Designing a minibinder against a Klebsiella pneumoniae Mov34/MPN/PAD-1 family protein

The target, possibly a single domain of the full protein: MATCELTFRDDNDELVVITAKVMSQLLSFRQLSPESHEAAGVLIGERRGIHLVIHDLSVPGKGDKRTRFSVDRCGPHHQEAVDAAFYRSKGTLQYLGEWHTHPEDYPHPSFSR

The starting binder, 73 residues long: MAVLEPENGLKVPRIERERNENGQVVLIGDLDELGDLSEEQEREVLRRLGELLSAEEAEALRFFMRHVRLRRR

Predicted complex (target, then binder):
């Protein structure tokens, strides 16, 4: 499935760009079945004045506590990813936010029976 | 750009679609309002934009509205 880059512009002309790579990875974590666990991580990117460009993310890994209905991103790899991006980019990339999934309400009609 | 009235009378925030110089889709609207929509309002936004967006673009917007929190400052 092809994934697009998404740009959002608000009424103040502030842009948020989510690269196609990041969108593809985020969409891969959708909870589309009863067996899928919640996933969470951080978003990594650059600030260009008032604009944001999200270039990367951390993903679930060792140390996280995950169930279908909760996730605690307590593993050290999330901070390590931020630190590595900051170092690799010579200070350009930083923490910009977080993402987390939850059960898909609409594609689970068995719960609404 | 003209704003079309929703058929069901449900009011949703103004949101628009355009393309930038590279042909990439740009969505225009208030991110805070889009993050606070009821489930019914969210479905209406996605239904309205679905005529203007590819399936992948619509799914990305749905994900963004539901699952992403940004620290804008």
């Amino acid at each position: 499935m092809a994934t697009c880059e998404l740009t959002f512009r608000d009424d103040n002309d502030e842009l948020v760009v989510i690269t196609a790579k990041v969108m593809s990875q985020l969409l891969s974590f959708r909870q589309l079945s009863p067996e899928s666990h919640e996933a969470a991580g951080v978003l990594i990117g650059e600030r260009r004045g008032i604009h944001l460009v999200i270039h990367d993310l951390s993903v679930p890994g060792k140390g996280d506590k995950r169930t279908r209905f909760s996730v605690d991103r307590c593993g050290p790899h999330h901070q390590e990813a931020v630190d590595a991006a900051f170092y690799r980019s010579k200070g350009t990339l930083q923490y910009l936010g977080e993402w987390h999934t939850h059960p898909e309400d609409y594609p689970h009609p068995s719960f609404s029976r | 750009m003209a704003v079309l009235e929703p058929e069901n009378g449900l009011k949703v925030p103004r949101i628009e679609r355009e393309r930038n110089e590279n042909g990439q889709v740009v969505l225009i609207g208030d991110l805070d309002e889009l993050g606070d929509l009821s489930e019914e309002q969210e479905r209406e936004v996605l239904r309205r934009l679905g005529e203007l967006l590819s399936a992948e673009e619509a799914e990305a917007l749905r994900f963004f509205m539901r699952h992403v929190r940004l620290r804008r400052r």

The site spans target strands that include Leu6 to Asp10 and Tyr95 to His100, a helical surface bearing Leu26, Leu27 and Arg30, and a loop carrying Thr101, His102 and Glu104. Every structure and binding outcome here is computed, and none is measured. Each mutant is compared with its parent, the best design so far, and all substitutions are in the binder.

1. What does E18Y+G29K do, given that binder Glu18 forms a salt bridge with target Arg9 and binder Gly29 hydrogen-bonds to that arginine's backbone? Result: predicted binding is reduced. The mutant has no reliable pose, and either the lost charge pair or the added bulk could be responsible.

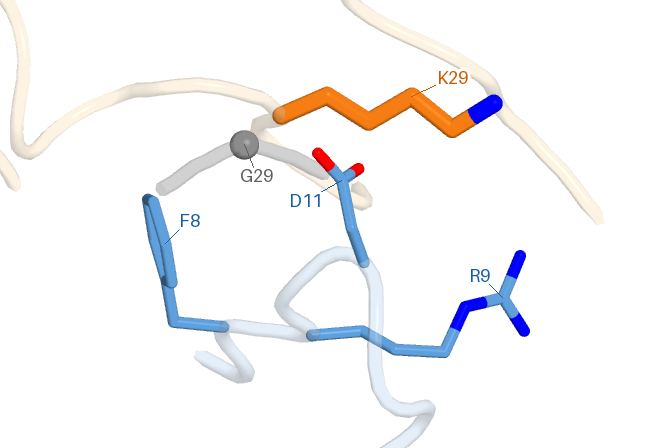
G29K is shown near target Phe8, Arg9 and Asp11, with the old residue in gray, the new in orange and the target's in blue. In every panel, a dashed line is a polar contact in that particular model; the discussion ignores those that don't recur across predictions.

2. Binder Arg72, in a loop, makes salt bridges with target Asp10 and Glu14 and a backbone hydrogen bond to Arg47. How does R72K compare? Result: predicted binding is essentially unchanged, and the parent stays. Lysine keeps the Asp10 and Arg47 contacts. The Glu14 bridge seems dispensable, though a new one between binder Arg14 and target Asp11 may compensate.

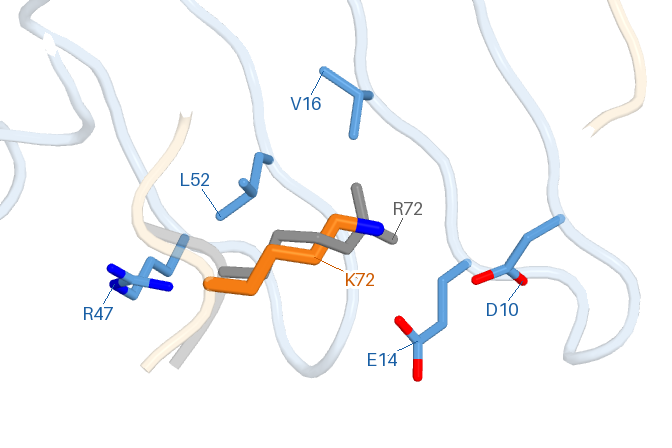
R72K is shown with target Asp10, Glu14 and Arg47.

3. On the binder's second strand, Leu27 rests against target Leu6 and Phe8 while its backbone pairs with Thr7 and Arg9. What follows from L27E? Result: predicted binding is greatly reduced, with no dependable placement of the binder. Burying a charge among these nonpolar side chains is probably costly.

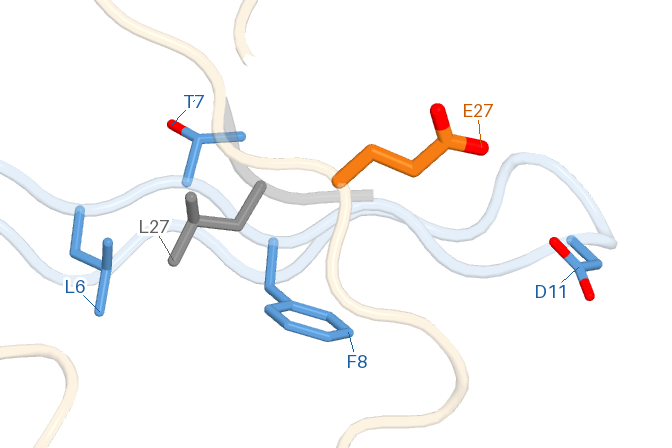
L27E is shown with target Leu6, Thr7 and Phe8.

4. What about L27N, which replaces the same leucine with a neutral amide? Result: this mutant's predicted binding is reduced, and its pose is uncertain. Both replacements suggest that the position needs a hydrophobic side chain, with polarity costing less than a full charge.

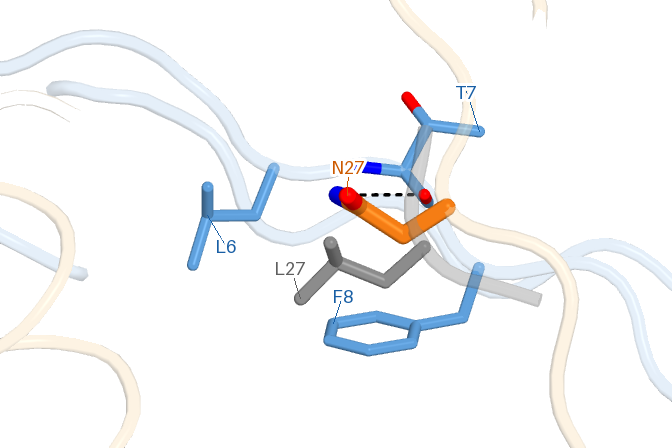
L27N is shown with target Leu6, Thr7 and Phe8.

5. Arg43, on the binder's second helix, has no lasting contact with the target. Does R43W matter? Result: predicted binding is about the same, so the substitution is not kept. Tryptophan finds no steady partner either, probably because the position lies outside the interface.

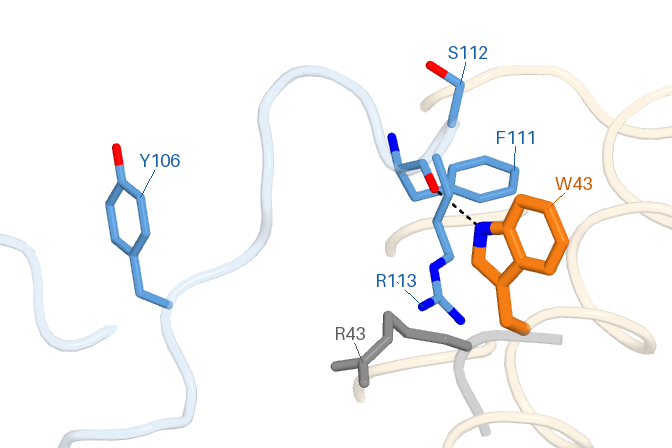
R43W is shown with target Tyr106, Phe111 and Arg113.

6. What happens when G29F alone puts a ring on the binder loop glycine that bonds to target Arg9? Result: predicted binding is reduced. Phenylalanine keeps that backbone bond, adds one to target Thr7 and touches Phe8, so the contacts do not explain the loss. The loop may depend on glycine's small size or flexibility.

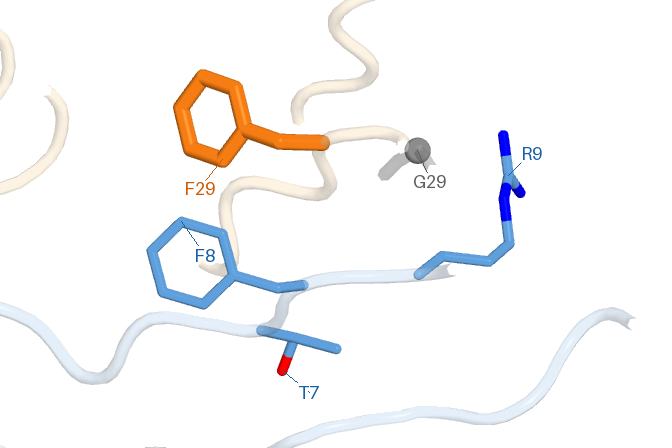
G29F is shown with target Thr7, Phe8 and Arg9.

7. His67, on the binder's third helix, hydrogen-bonds to the backbone of target His100 and nestles against His100, Thr101 and His102. How does G29I+H67R fare, altering both it and the glycine beside target Arg9? Result: there is a large reduction in predicted binding. No clear pose emerges, and both larger side chains may fit poorly.

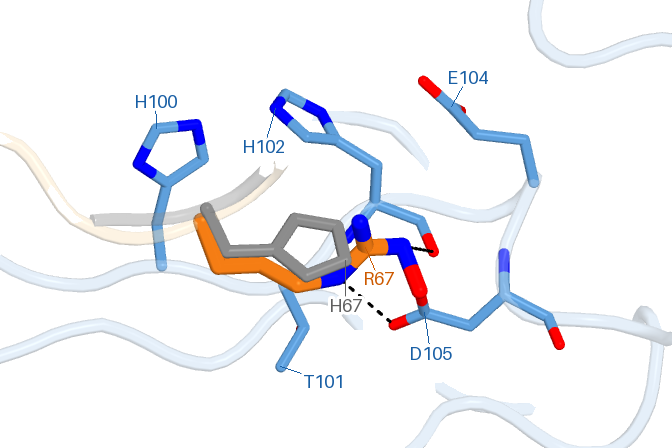
H67R is shown with target His100, Thr101 and His102.

8. Neither Asp36, in a binder loop, nor Glu39, in the following helix, steadily touches the target. What comes of D36A+E39P? Result: the pair leaves predicted binding effectively unchanged and is set aside. Neither new residue engages the target, and binder Arg62 loses its salt bridge to target Glu104 at little apparent cost.

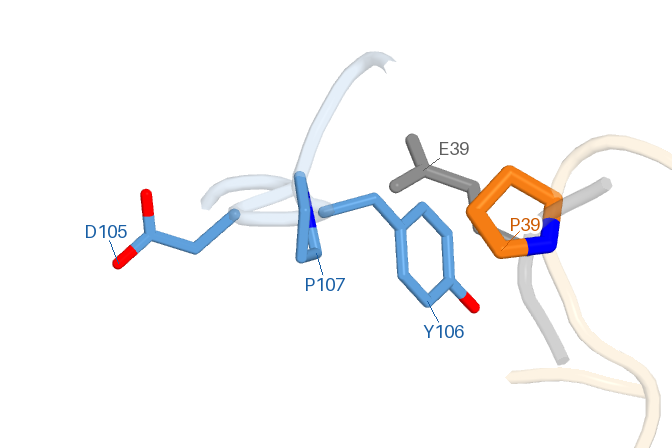
E39P is shown with target Asp105, Tyr106 and Pro107.

9. Binder Glu59 lies against target Arg30 in a salt bridge, and binder Arg69 pairs backbones with target Glu98. What is the effect of E59D+R69F? Result: predicted binding holds about level, and the parent remains. Aspartate keeps the bridge without the packing, while phenylalanine keeps the backbone bond and touches target His100. Binder Arg62 again loses its bridge, so small gains and losses may cancel.

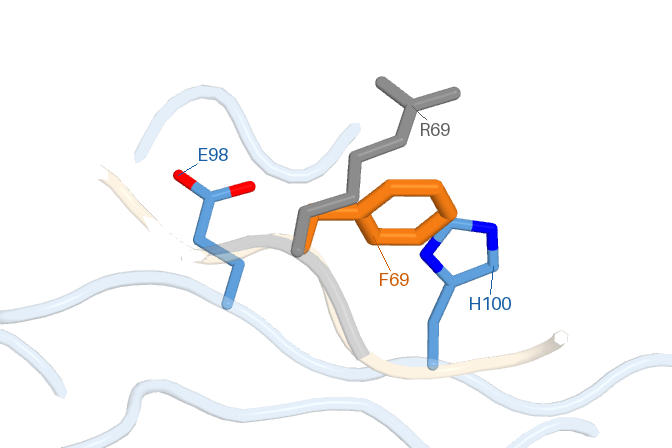
R69F is shown with target Glu98 and His100.

10. How does H67R behave alone, replacing the histidine that fits against target His100 to His102? Result: predicted binding is reduced, and the pose is unreliable. A long, charged arginine probably cannot mimic the compact ring. The loss is milder than in mutant 7, suggesting that G29I adds harm there.

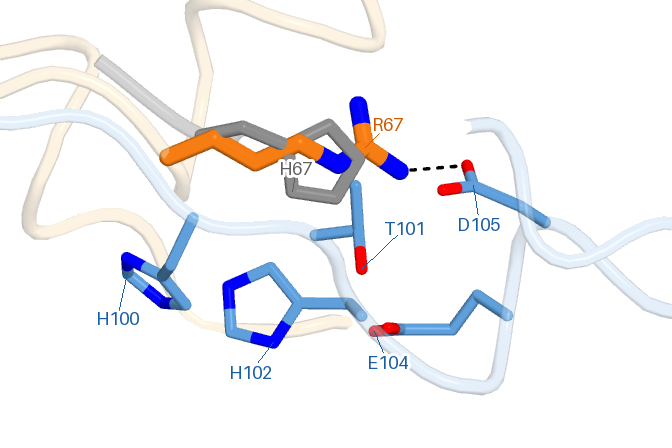
H67R is shown with target His100, His102 and Glu104.

11. Binder Glu56, on the third helix, touches target Ala2, while binder Gly29 bonds to target Arg9. Where does G29H+E56V lead? Result: the pair reduces predicted binding and leaves the binder's position in doubt. The two effects cannot be separated, but the outcome fits a preference for glycine at position 29.

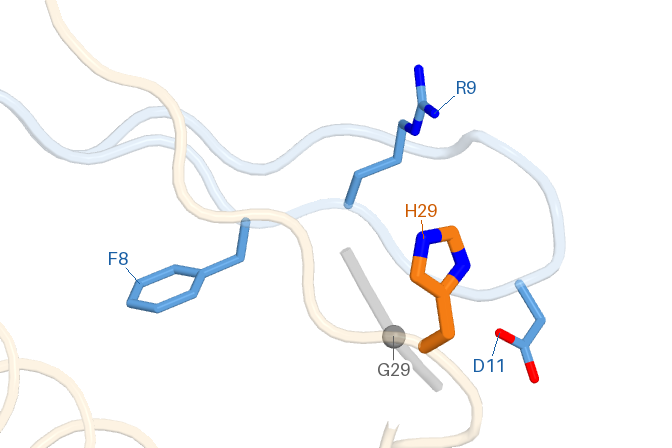
G29H is shown with target Phe8, Arg9 and Asp11.

12. Val68, on the binder's third strand, only grazes target Leu43, Glu98 and Trp99. What does V68I change? Result: predicted binding is improved, and this mutant becomes the parent. Isoleucine reaches target Leu26, its extra carbon probably filling a nonpolar gap. Binder Phe64 also gains contact with target Leu6, and binder Arg72 with target Leu52.

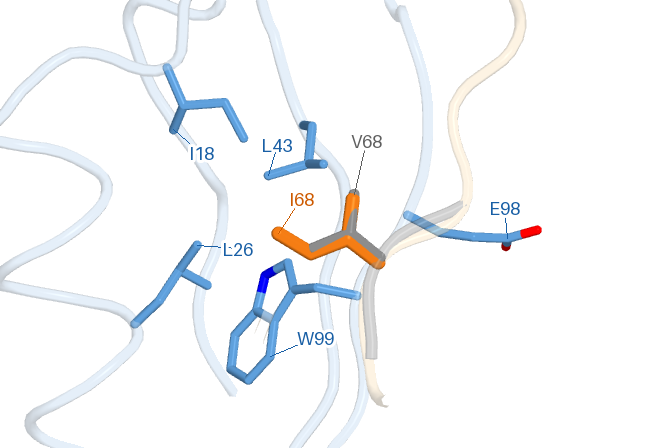
V68I is shown with target Leu26, Leu43 and Trp99.

13. Binder Val26, on the second strand, leans on target Thr7, whereas binder Leu52, on the second helix, has no regular target partner. How does V26I+L52E turn out? Result: the pair improves predicted binding, and both substitutions are carried forward. Ile26 still touches Thr7 and Glu52 makes no steady contact, so the contacts do not reveal which one helps.

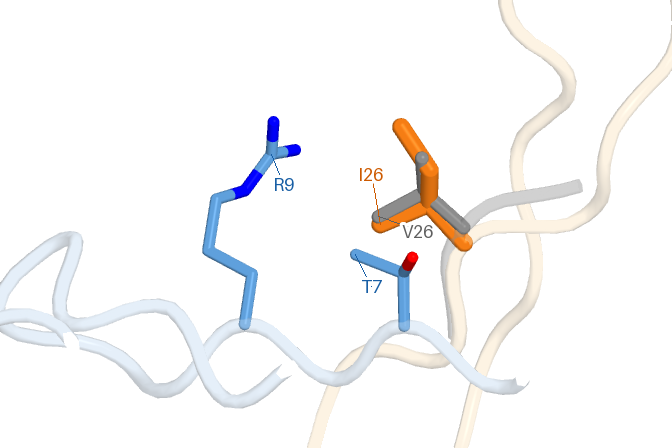
V26I is shown with target Thr7 and Arg9.

14. Leu37 sits in a binder loop without a persistent target contact. Does L37V make a difference? Result: predicted binding is reduced. Valine has no target partner either, but binder Glu59, Leu61 and Phe63 lose packing against target Arg30, Phe8 and Thr101, respectively. Binder Asp30 also approaches the like charges of target Asp10 and Asp11. The leucine may support the fold that positions these residues.

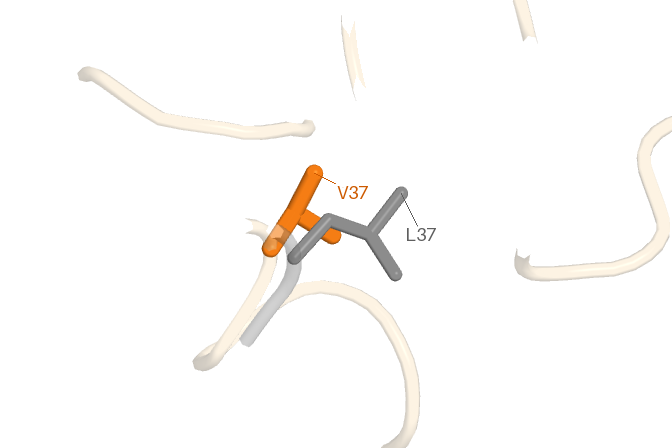
L37V is shown with no target residue near enough to draw.

15. Binder Ile26 sits against target Thr7, and the binder's terminal Arg73 just brushes target Arg47. What does I26S+R73Y bring? Result: predicted binding is sharply reduced. Serine hydrogen-bonds to Thr7 and the tyrosine backbone to Arg47, but salt bridges to target Arg9 and Asp11 vanish. Binder Leu27 shifts from target Phe8 to Leu6, and binder Asp30 and Asp32 near target Asp11. Serine may unsettle the strand, though its effect is not isolated.

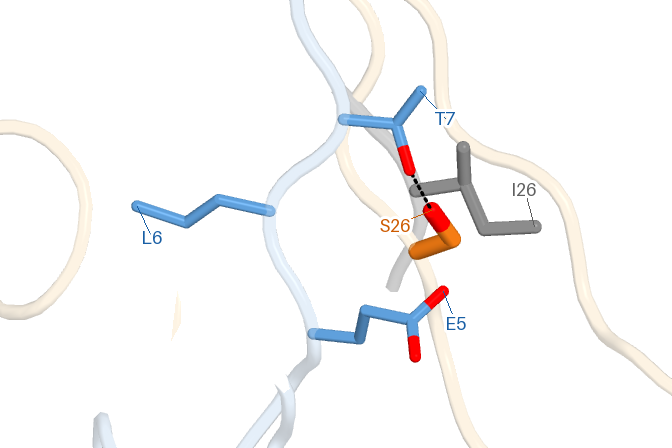
I26S is shown with target Glu5, Leu6 and Thr7.

16. Phe63, on the binder's third helix, lies among target Leu26, Leu27, Arg30 and Thr101. What happens with F63R? Result: predicted binding is much reduced, and no trustworthy pose is found. Arginine likely gives up hydrophobic packing while bringing a positive charge close to target Arg30.

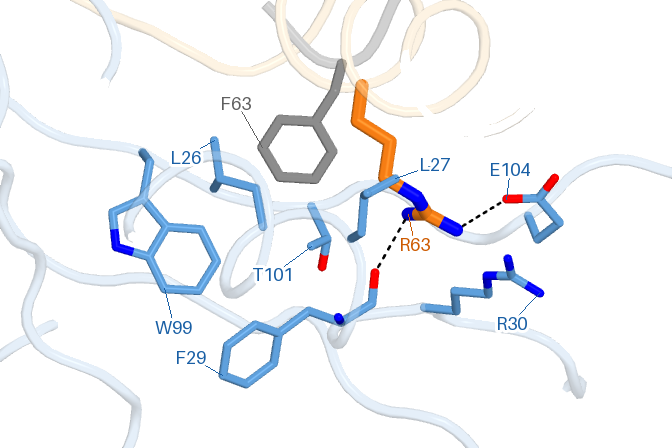
F63R is shown with target Leu26, Leu27, Arg30 and Thr101.

17. In this parent, binder Ile26 touches target Thr7, and binder His67 hydrogen-bonds to target Glu104 as well as meeting His100 to His102. How does I26R+H67P do? Result: the mutant shows greatly reduced predicted binding, without a settled pose. Proline lacks both histidine's aromatic ring and a backbone hydrogen-bond donor, a plausible cause, although the arginine may contribute.

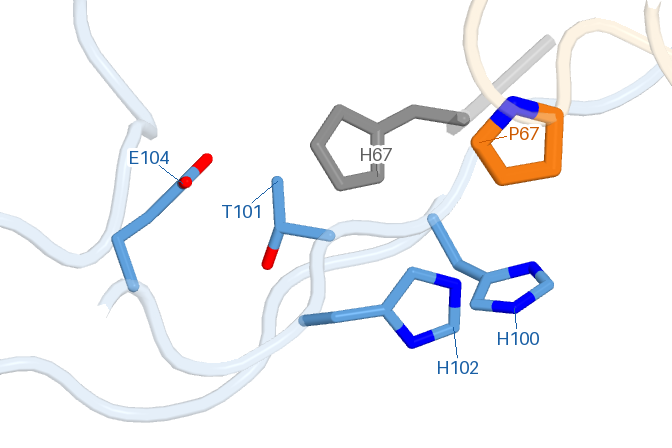
H67P is shown with target His100, Thr101, His102 and Glu104.

18. Gly35, in the binder's first helix, makes no sustained target contact. What does G35Q do? Result: predicted binding is improved, and the substitution is kept. The contacts offer no explanation: glutamine has no steady target partner, and a salt bridge to target Asp11 and a hydrogen bond to target Arg47 are lost elsewhere. Glutamine favors helices more than glycine does, so it may steady the fold.

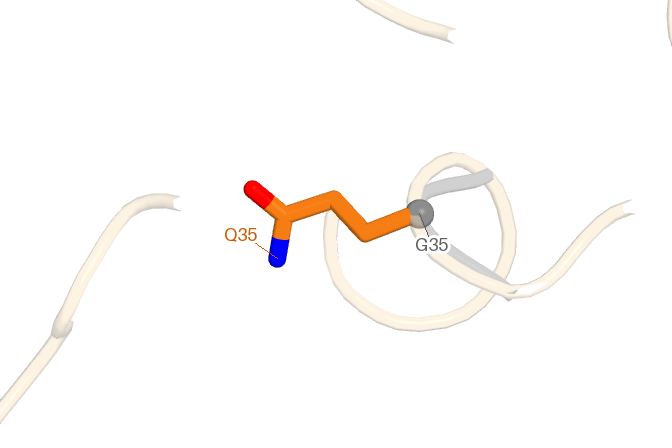
G35Q is shown with no target residue near enough to draw.

The best design overall is mutant 18, which carries V26I+G35Q+L52E+V68I. Its predicted binding is greatly improved over the start, and its interface is modelled with confidence.

Its sequence: MAVLEPENGLKVPRIERERNENGQVILIGDLDELQDLSEEQEREVLRRLGEELSAEEAEALRFFMRHIRLRRR

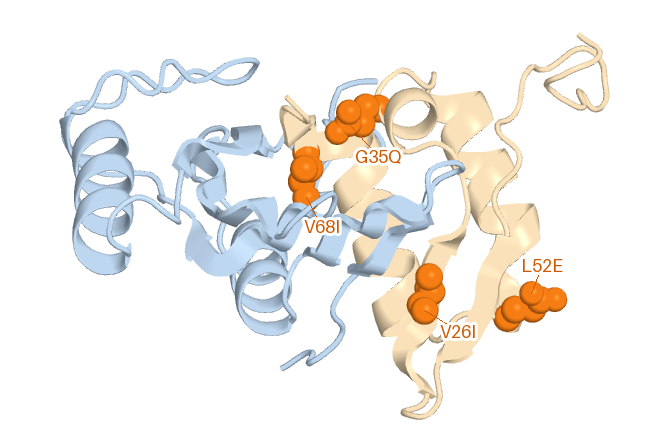
The final complex shows the target in pale blue and the binder in pale orange, with side chains that differ from the start as orange spheres.

Against this target, the predictions favor a binder that pairs its strands with two stretches of target backbone, Thr7 to Arg9 and Leu96 to Glu98, and packs nonpolar side chains nearby. Along the first stretch, they favor a branched hydrophobic residue at binder position 26, leucine at 27 and glycine at 29. Binder Phe63 and Ile68 supply hydrophobic packing around target Leu26, and binder His67 offers a compact, hydrogen-bonding fit against target His100 to His102. Away from the interface, the predictions prefer binder Leu37 and Gln35, perhaps for the sake of the fold.

The salt bridges to target Glu14 and Glu104 appear more negotiable. The changes predicted to cost binding are polar or charged residues at binder position 27, arginine at 63 or 67, bulk at 29 and a shorter side chain at 37.